# An antibody Fv against an actinomycete 10 kDa chaperonin

The starting design is an antibody Fv modelled against strands and loops of a 10 kDa chaperonin from Actinomycetota. Its heavy chain (HC) and light chain (LC) are each numbered sequentially. All structures, and all judgments of whether a mutation strengthens, weakens or preserves binding, come from computation rather than measurement.

Target sequence: MIEESRSIDVTLEPLDEFVVVQPVSDETETRAGLILPASATETAPCRTGIVTAVGSDATGVEAGDKVLYPRDAGYDVRLGGIEVKVLKREDLIARIHD

Starting design: VH: EVQLQQSGPELVKPGASVKMSCKASGYTSDIYYIHWVKQKPGQGLEWIGYIIIEIDLTKYNEKFKGKATLTSDKSSSTAYMELSSLTSEDSAVYYCARQDGETYWGQGTLVTVSA VL: DIVMTQSPATLSVTPGDRVSLSCRASQSISFLLHWYRQKSHESPRLLIKYTSKLASGIPSRFSGSGSGSDFTLSINSVEPEDVGVYYCQNMNRTPYTFGSGTKLEIK

Computed backbone of the complex, before any changes:
Amino acid sequence: MIEESRSIDVTLEPLDEFVVVQPVSDETETRAGLILPASATETAPCRTGIVTAVGSDATGVEAGDKVLYPRDAGYDVRLGGIEVKVLKREDLIARIHD
Amino acid sequence: EVQLQQSGPELVKPGASVKMSCKASGYTSDIYYIHWVKQKPGQGLEWIGYIIIEIDLTKYNEKFKGKATLTSDKSSSTAYMELSSLTSEDSAVYYCARQDGETYWGQGTLVTVSA
Amino acid sequence: DIVMTQSPATLSVTPGDRVSLSCRASQSISFLLHWYRQKSHESPRLLIKYTSKLASGIPSRFSGSGSGSDFTLSINSVEPEDVGVYYCQNMNRTPYTFGSGTKLEIK
């Protein structure tokens, strides 16, 4: 029996104005212990994520920044079992400072 | 009150390495940063870098690349900093600080490099 | 790297005085600046986040203002417990540099 289960360890280097964003998991439990349904968070018009890489023309953000972006913008990409979002810099709405 | 517990003081010889720890108490499901900061005796604060434990993302002050290595153990909520090739210029107090809406500082780890 | 310049280096005051501490960034950091106080033999403590937001547990006599490259920390009536070194920190982009500090003393 041949076991085939292998993640490919690759790194995206975004070109030009593109950025790579790792979506953060939405909090599904409030401070008071209430559990929010996943469907409520999956239909939000915007999401948050951490920028993991920036292209040479993607100004105003750097890797490590927490950002807000539209749910429908960009492309979903799965690498090594991790799902990231590849977006244009212009699609990022804001940096988040909490 | 959130607290960060840092490992105890280190007395080490030049050329050696030291690894110190910073354990966060309390649970959070949010993304947070553990920053590391150097302070030589009687001097100011110098930012070394940070780690985001949840996603294992590190960022370094270029000055400290090759000197400091930041790692973490997510299961124990502990961040680590290793300093290599120690010289007397590395003698300082090293702080960790958690950034999560507020900034909370550990008590510091004193490193003394003595021949 | 963004250089943070603080002035004065030392400030000697009488309790009850209103004081202002200056922090200037070498380039714009928008409103992304923190202020800390470090008392002797203690860790730094956050006083003001993002230019003007008072940190949790910090007395209202502390306030912050400014934008771009020029920032001010104000203490409207200094108390003896306010002795220490005050640092500003760039939080706009890495490296998150600190100013050299202003030492506040009681005469």
């Amino acid at each position: 029996m041949i076991e085939e289960s292998r993640s490919i360890d690759v790194t995206l280097e975004p070109l030009d104005e593109f950025v790579v964003v790792q979506p953060v998991s939405d909090e599904t439990e409030t401070r008071a212990g209430l559990i929010l349904p996943a469907s409520a968070t999956e239909t939000a018009p915007c999401r948050t994520g951490i920028v993991t890489a920036v292209g040479s023309d993607a100004t105003g953000v750097e890797a490590g920044d927490k950002v807000l972006y539209p749910r429908d913008a960009g492309y979903d990409v799965r690498l090594g079992g991790i799902e990231v979002k590849v977006l244009k810099r212009e699609d990022l709405i804001a940096r988040i400072h909490d | 009150e959130v607290q960060l517990q840092q490992s105890g003081p280190e007395l080490v010889k030049p050329g050696a390495s030291v690894k110190m720890s910073c354990k966060a108490s309390g649970y959070t499901s949010d993304i947070y940063y553990i920053h590391w900061v150097k302070q030589k005796p009687g001097q100011g604060l110098e930012w070394i870098g940070y780690i985001i434990i949840e996603i294992d993302l590190t960022k370094y002050n270029e000055k400290f690349k090759g000197k400091a290595t930041l790692t973490s153990d997510k299961s124990s909520s502990t961040a680590y900093m290793e300093l290599s090739s120690l010289t007397s210029e590395d003698s300082a107090v090293y702080y960790c600080a958690r950034q999560d809406g507020e900034t909370y500082w550990g008590q510091g780890t004193l490193v003394t490099v003595s021949a | 790297d963004i250089v943070m310049t603080q002035s004065p280096a030392t400030l000697s005051v009488t309790p009850g005085d209103r004081v202002s501490l200056s922090c200037r960034a070498s380039q714009s950091i928008s409103f992304l600046l923190h202020w800390y106080r470090q008392k002797s033999h203690e860790s730094p403590r956050l006083l003001i986040k993002y230019t003007s937001k008072l940190a949790s547990g910090i007395p209202s006599r502390f306030s912050g203002s400014g934008s771009g490259s020029d920032f001010t920390l104000s203490i409207n009536s200094v108390e003896p417990e306010d002795v220490g070194v005050y640092y500003c920190q760039n939080m706009n982009r890495t490296p998150y540099t600190f100013g050299s500090g202003t030492k506040l003393e009681i005469k």

HC Ile31, Ile55 and Leu57 rest on a patch formed by target Gln22, Val24, Ile50 and Thr52. HC Tyr33, HC Lys59 and LC Thr94 hydrogen-bond along target Glu62 to Gly64. Near the end of the target chain, LC Asn92 meets Arg95, while LC Leu32 and Tyr50 lie against His97. This design is the first baseline.

## CDR-H1 and CDR-L3

Valine in place of HC Ile31 is expected to leave affinity essentially unchanged. The shorter branched side chain still covers target Val24 and Ile50, so the extra carbon appears dispensable. A hydrogen bond also forms between HC Tyr27 and target Arg31, but the baseline stays as it is.

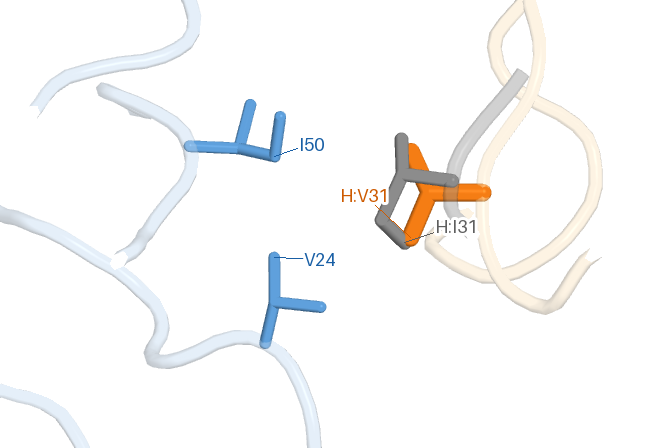
Valine in place of HC Ile31 beside target Val24 and Ile50, with the old side chain gray, the new one orange and target residues blue. Each close-up shows one of several predicted models, with close polar atoms joined by dashes; a bond that most other predictions lack is treated as absent in the text.

Lysine in place of LC Thr94 is predicted to destabilize the complex and is set aside. Threonine packs against target Glu62 and hydrogen-bonds to it through both backbone and side chain, whereas the lysine candidate cannot be placed reliably. A short hydroxyl-bearing residue probably fits here better than a long, flexible one, even one of complementary charge.

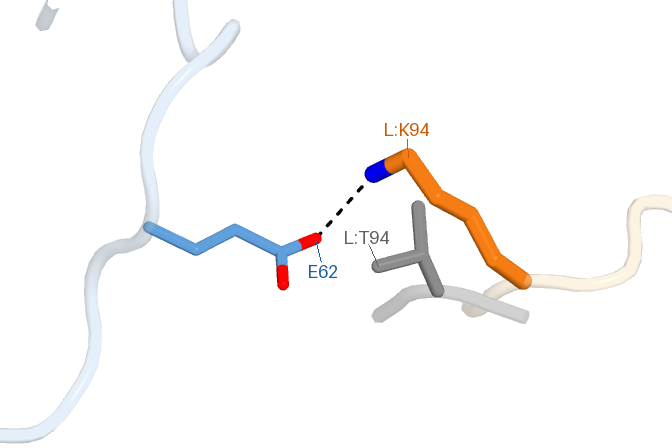
Lysine in place of LC Thr94, with target Glu62.

The next candidate combines valine in place of HC Ile31, aspartate in place of LC Asn92 and tyrosine in place of LC Arg93. It is expected to enhance affinity and becomes the baseline. LC Asp92 keeps the backbone hydrogen bond to target Arg95 and turns the side-chain contact into a salt bridge. Where arginine only grazed target Glu62, LC Tyr93 packs against target Gly60, Glu62 and Arg95 and hydrogen-bonds to the Gly60 backbone.

Elsewhere, HC Tyr50 gains a bond to the backbone of target Ala63, and HC Asp30 no longer sits near the similarly charged target Glu27. Since valine alone is neutral, the LC pair is the likelier source of the gain, though their separate shares are unknown.

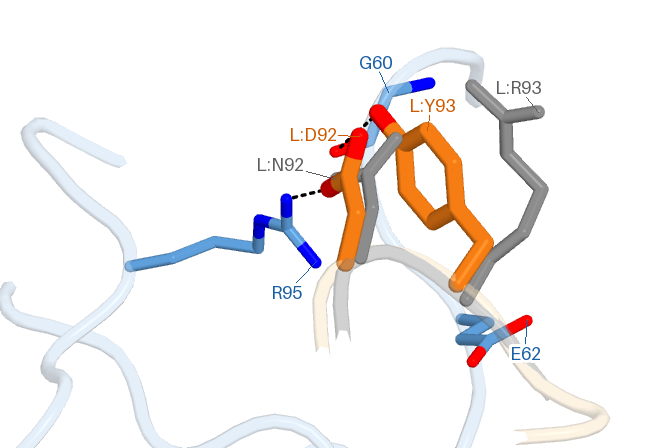
Aspartate in place of LC Asn92 and tyrosine in place of LC Arg93, with target Gly60, Glu62 and Arg95.

## Contacts around target Thr52 and His97

With glutamate in place of HC Leu57, isoleucine in place of LC Phe31 and serine in place of LC Leu32, the Fv is much less likely to bind, by the model. In the baseline, HC Leu57 covers target Thr52, LC Leu32 covers target His97, and LC Phe31 brushes that histidine. The candidate has no dependable binding geometry and is dropped. Making two nonpolar contacts polar is a plausible cause, but no single mutation can be blamed.

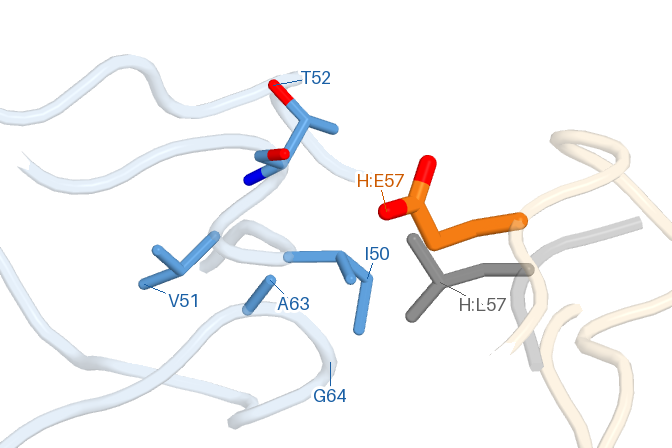
Glutamate in place of HC Leu57, near target Ile50, Thr52 and Ala63.

Glutamate in place of LC Tyr50 is expected to reduce affinity sharply and is also discarded. The tyrosine lies against target His97 and hydrogen-bonds to the backbone of target Asp98; without it, the model finds no convincing arrangement. Glutamate removes the aromatic surface and probably brings negative charge too close to that aspartate.

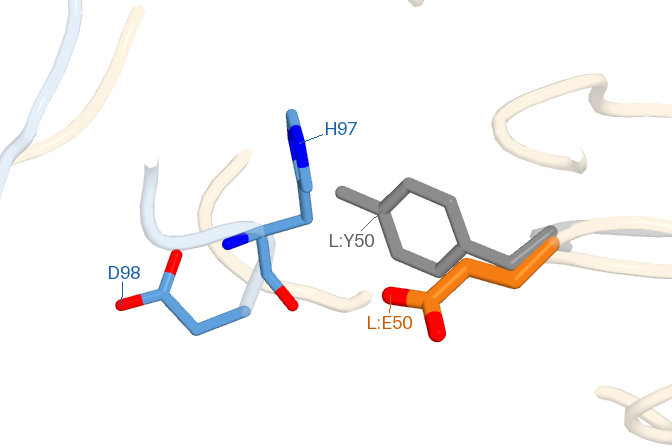
Glutamate in place of LC Tyr50, overlaid on the baseline pose with target His97 and Asp98.

## CDR-H3, CDR-H2 and CDR-L2

Lysine in place of HC Gln99 is predicted to stabilize the complex, and this candidate takes over as the baseline. Glutamine makes no lasting contact, but lysine reaches the backbone of target Asp98 with a hydrogen bond. Its positive charge may also suit this acidic end of the target. Meanwhile, LC Tyr93 gains a bond to target Arg95, and HC Tyr50 loses its bond to target Ala63.

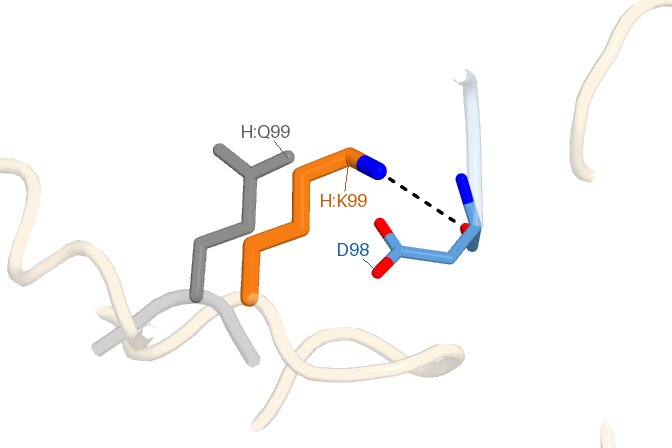
Lysine in place of HC Gln99, with target Asp98.

Glycine in place of HC Asp56 has no clear effect on predicted affinity and is not retained. Neither residue engages the target steadily, which probably explains the tolerance.

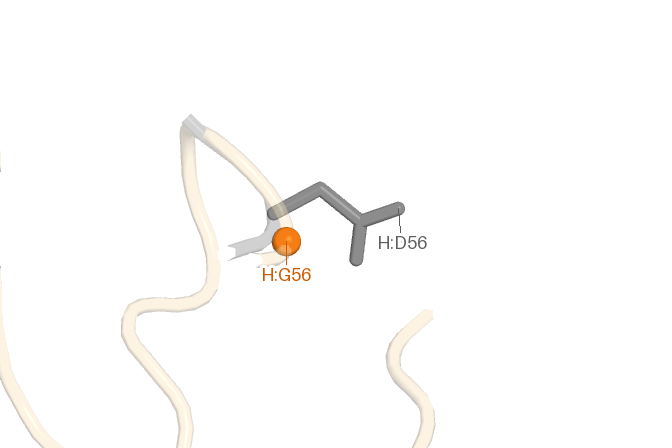
Glycine in place of HC Asp56, with no target residue close enough to draw.

Aspartate in place of HC Glu102 is likewise expected to preserve affinity, leaving the baseline unchanged. Neither acid holds a contact with the target. The bond from HC Lys99 to target Asp98 disappears without evident cost, suggesting that it is not essential.

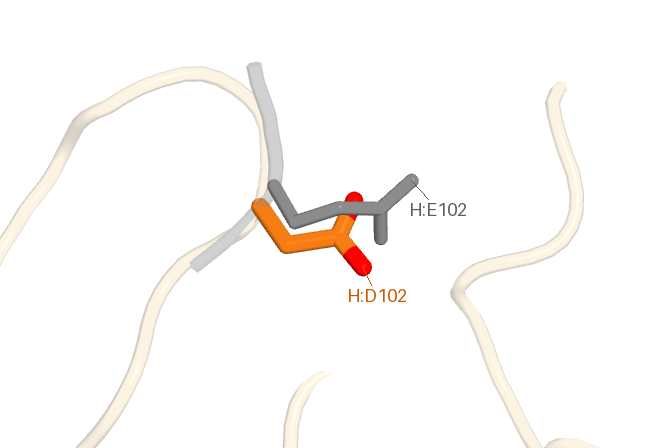
Aspartate in place of HC Glu102, with no target residue in range.

With tryptophan in place of LC Tyr50, the Fv is about as likely to bind, by the model, and tyrosine is kept. Tryptophan maintains the packing on target His97 and the backbone bond to target Asp98, although packing on Asp98 and the HC Lys99 bond both lapse. Set beside the glutamate result, this suggests that the site favors an aromatic ring able to donate a hydrogen bond.

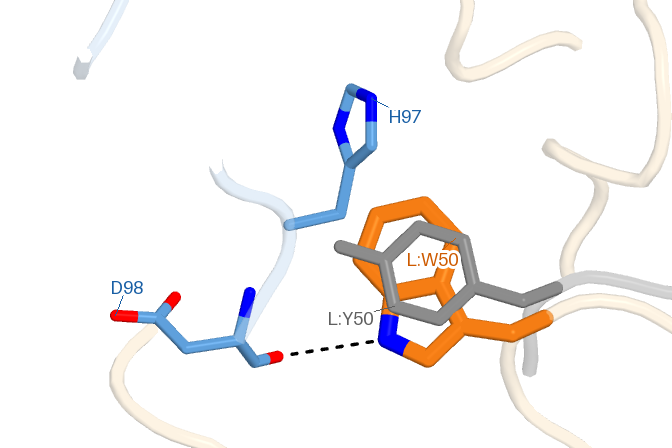
Tryptophan in place of LC Tyr50, with target His97 and Asp98.

## CDR-H2 beside target Glu62 to Gly64

Valine in place of HC Lys59 is expected to enhance affinity and is carried into the baseline. Lysine forms a salt bridge with target Glu62 and a hydrogen bond to the backbone of target Ala63, while valine makes only glancing contact with Ala63. HC Tyr50 regains its bond to that backbone, and HC Lys99 loses its bond to target Asp98. These contacts do not readily explain the gain. One possibility is that the cost of desolvating and ordering the lysine outweighs its interactions.

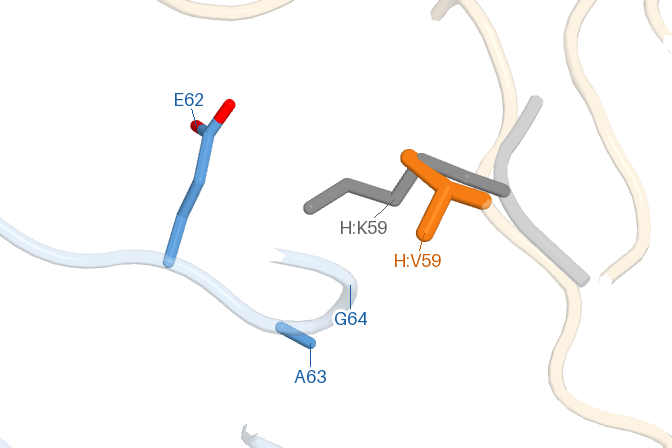
Valine in place of HC Lys59, with target Glu62, Ala63 and Gly64.

Phenylalanine in place of HC Tyr50 leaves the predicted stability of the complex much the same and is not adopted. The ring still rests on target Gly64, but without the hydroxyl it cannot bond to target Ala63. HC Val59 now packs against that alanine, perhaps compensating, while LC Tyr93 loses its bond to target Arg95.

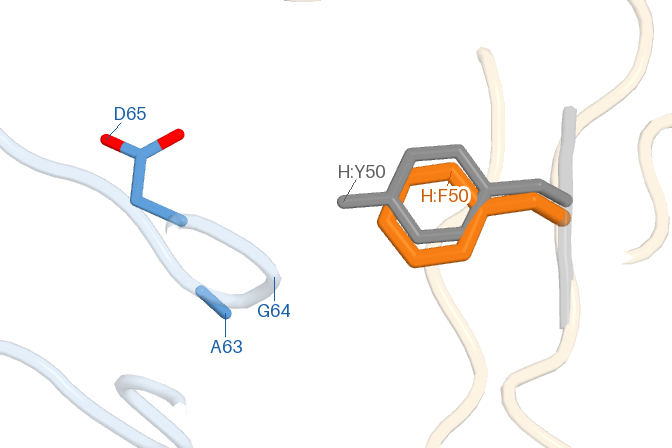
Phenylalanine in place of HC Tyr50, with target Ala63, Gly64 and Asp65.

## CDR-H3 and the light-chain loops

Aspartate in place of HC Glu102, now tested on the baseline containing HC Val59, again makes little difference to expected affinity. Neither side chain settles against the target, and glutamate remains.

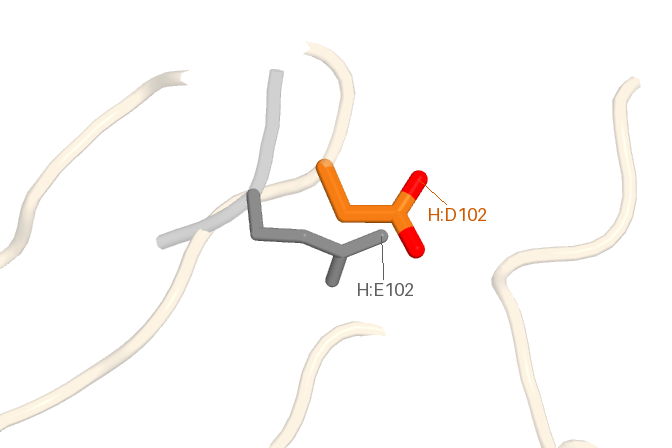
Aspartate in place of HC Glu102, with no target residue nearby to show.

Threonine in place of LC Phe31 is predicted to neither stabilize nor destabilize the complex appreciably, so the baseline stands. The light touch on target His97 goes, as does the bond from HC Tyr50 to target Ala63. This tolerance hints that the two leucine mutations mattered more in the earlier candidate that also changed LC Phe31, although isoleucine was never tested alone.

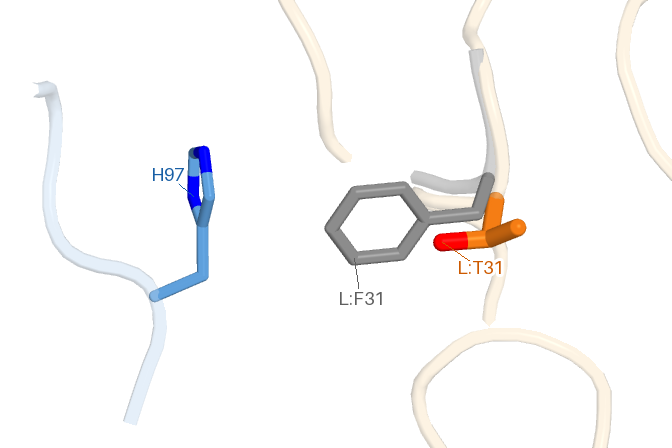
Threonine in place of LC Phe31, with target His97.

Glycine in place of LC Met91 is expected to keep affinity roughly level and is not taken forward. Neither residue makes a persistent target contact, so this side chain seems to contribute little directly.

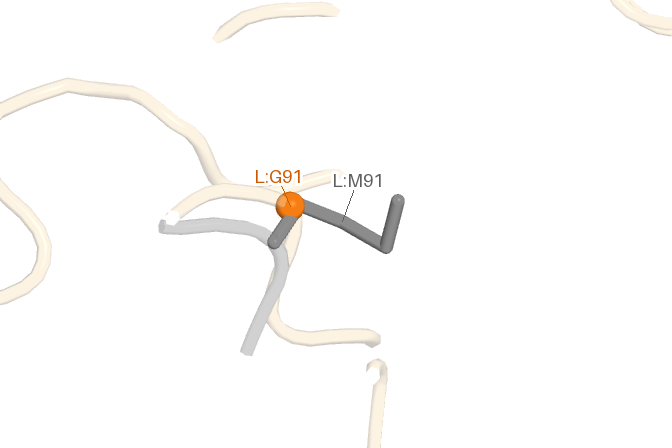
Glycine in place of LC Met91, with no target residue close enough to appear.

Proline in place of LC Asp92 is predicted to destabilize the complex severely, and aspartate stays. The baseline holds target Arg95 through a salt bridge and a backbone hydrogen bond, but the candidate yields no trustworthy complex. Proline lacks the charge and the backbone NH, and its ring may distort the loop. Because the starting design accommodates neutral asparagine here, lost charge is probably only part of the reason.

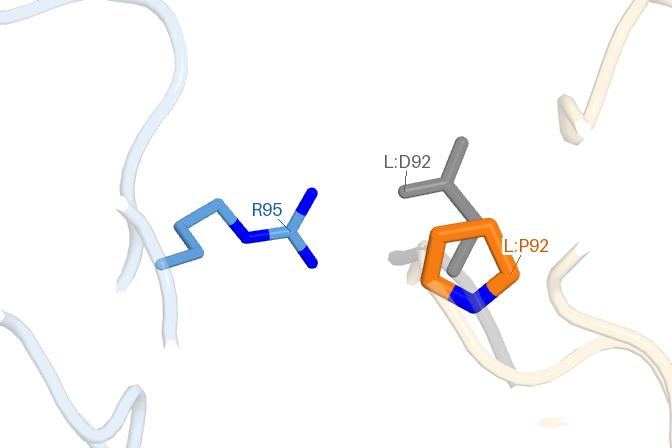
Proline in place of LC Asp92, overlaid on the baseline pose with target Arg95.

Glutamate in place of LC Tyr93 makes binding far less likely, by the model, and is rejected. Tyrosine spans target Gly60, Glu62 and Arg95 with packing and hydrogen bonds, whereas the glutamate candidate's position is uncertain. Arginine is accommodated here with little contact, so repulsion from target Glu62 probably adds to the loss of the ring.

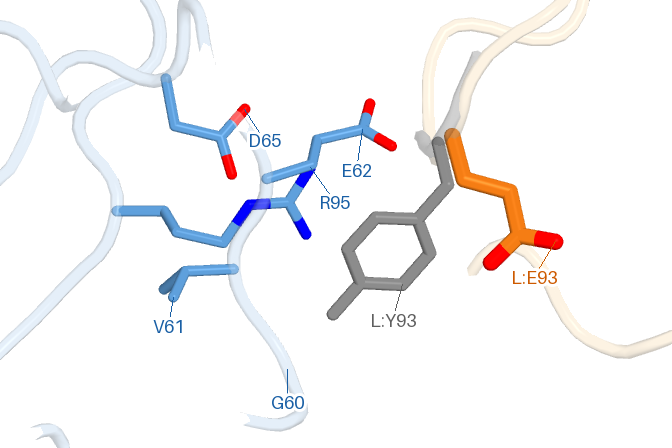
Glutamate in place of LC Tyr93, overlaid on the baseline pose with target Gly60, Glu62 and Arg95.

## The resulting interface

The best design carries HC Val31, Val59 and Lys99 together with LC Asp92 and Tyr93. It is much more likely to bind than the starting design, by the model, although confidence in its interface is only moderate.

Final design: VH: EVQLQQSGPELVKPGASVKMSCKASGYTSDVYYIHWVKQKPGQGLEWIGYIIIEIDLTVYNEKFKGKATLTSDKSSSTAYMELSSLTSEDSAVYYCARKDGETYWGQGTLVTVSA VL: DIVMTQSPATLSVTPGDRVSLSCRASQSISFLLHWYRQKSHESPRLLIKYTSKLASGIPSRFSGSGSGSDFTLSINSVEPEDVGVYYCQNMDYTPYTFGSGTKLEIK

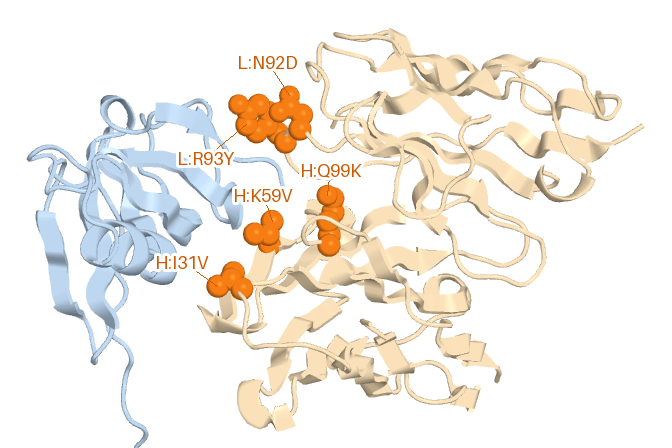
The whole final complex, with the target pale blue, the binder pale orange and side chains that differ from the start as orange spheres.

The predictions favor a CDR-L3 fitted closely to target Gly60, Glu62 and Arg95, with aspartate at LC 92, tyrosine at LC 93 and threonine at LC 94. At target His97 and Asp98, they favor tyrosine or tryptophan at LC 50, supported by nonpolar LC Leu32. Lysine is preferred to glutamine at HC 99, while HC Asp100 remains near the like charge of target Asp98, a pairing left untested.

Around target Val24 and Ile50, the modelled complex uses branched nonpolar residues at HC 31 and 55. Beside target Ala63 and Gly64, it uses HC Tyr33 and either tyrosine or phenylalanine at HC 50, and prefers valine to lysine at HC 59. HC 56, HC 102, LC 31 and LC 91 tolerate the substitutions tested singly.

The predictions argue against glutamate at LC 50 or 93, proline at LC 92, lysine at LC 94 and, more tentatively, making HC Leu57 and LC Leu32 polar together. An opposite charge near a target acid does not by itself ensure better predicted binding.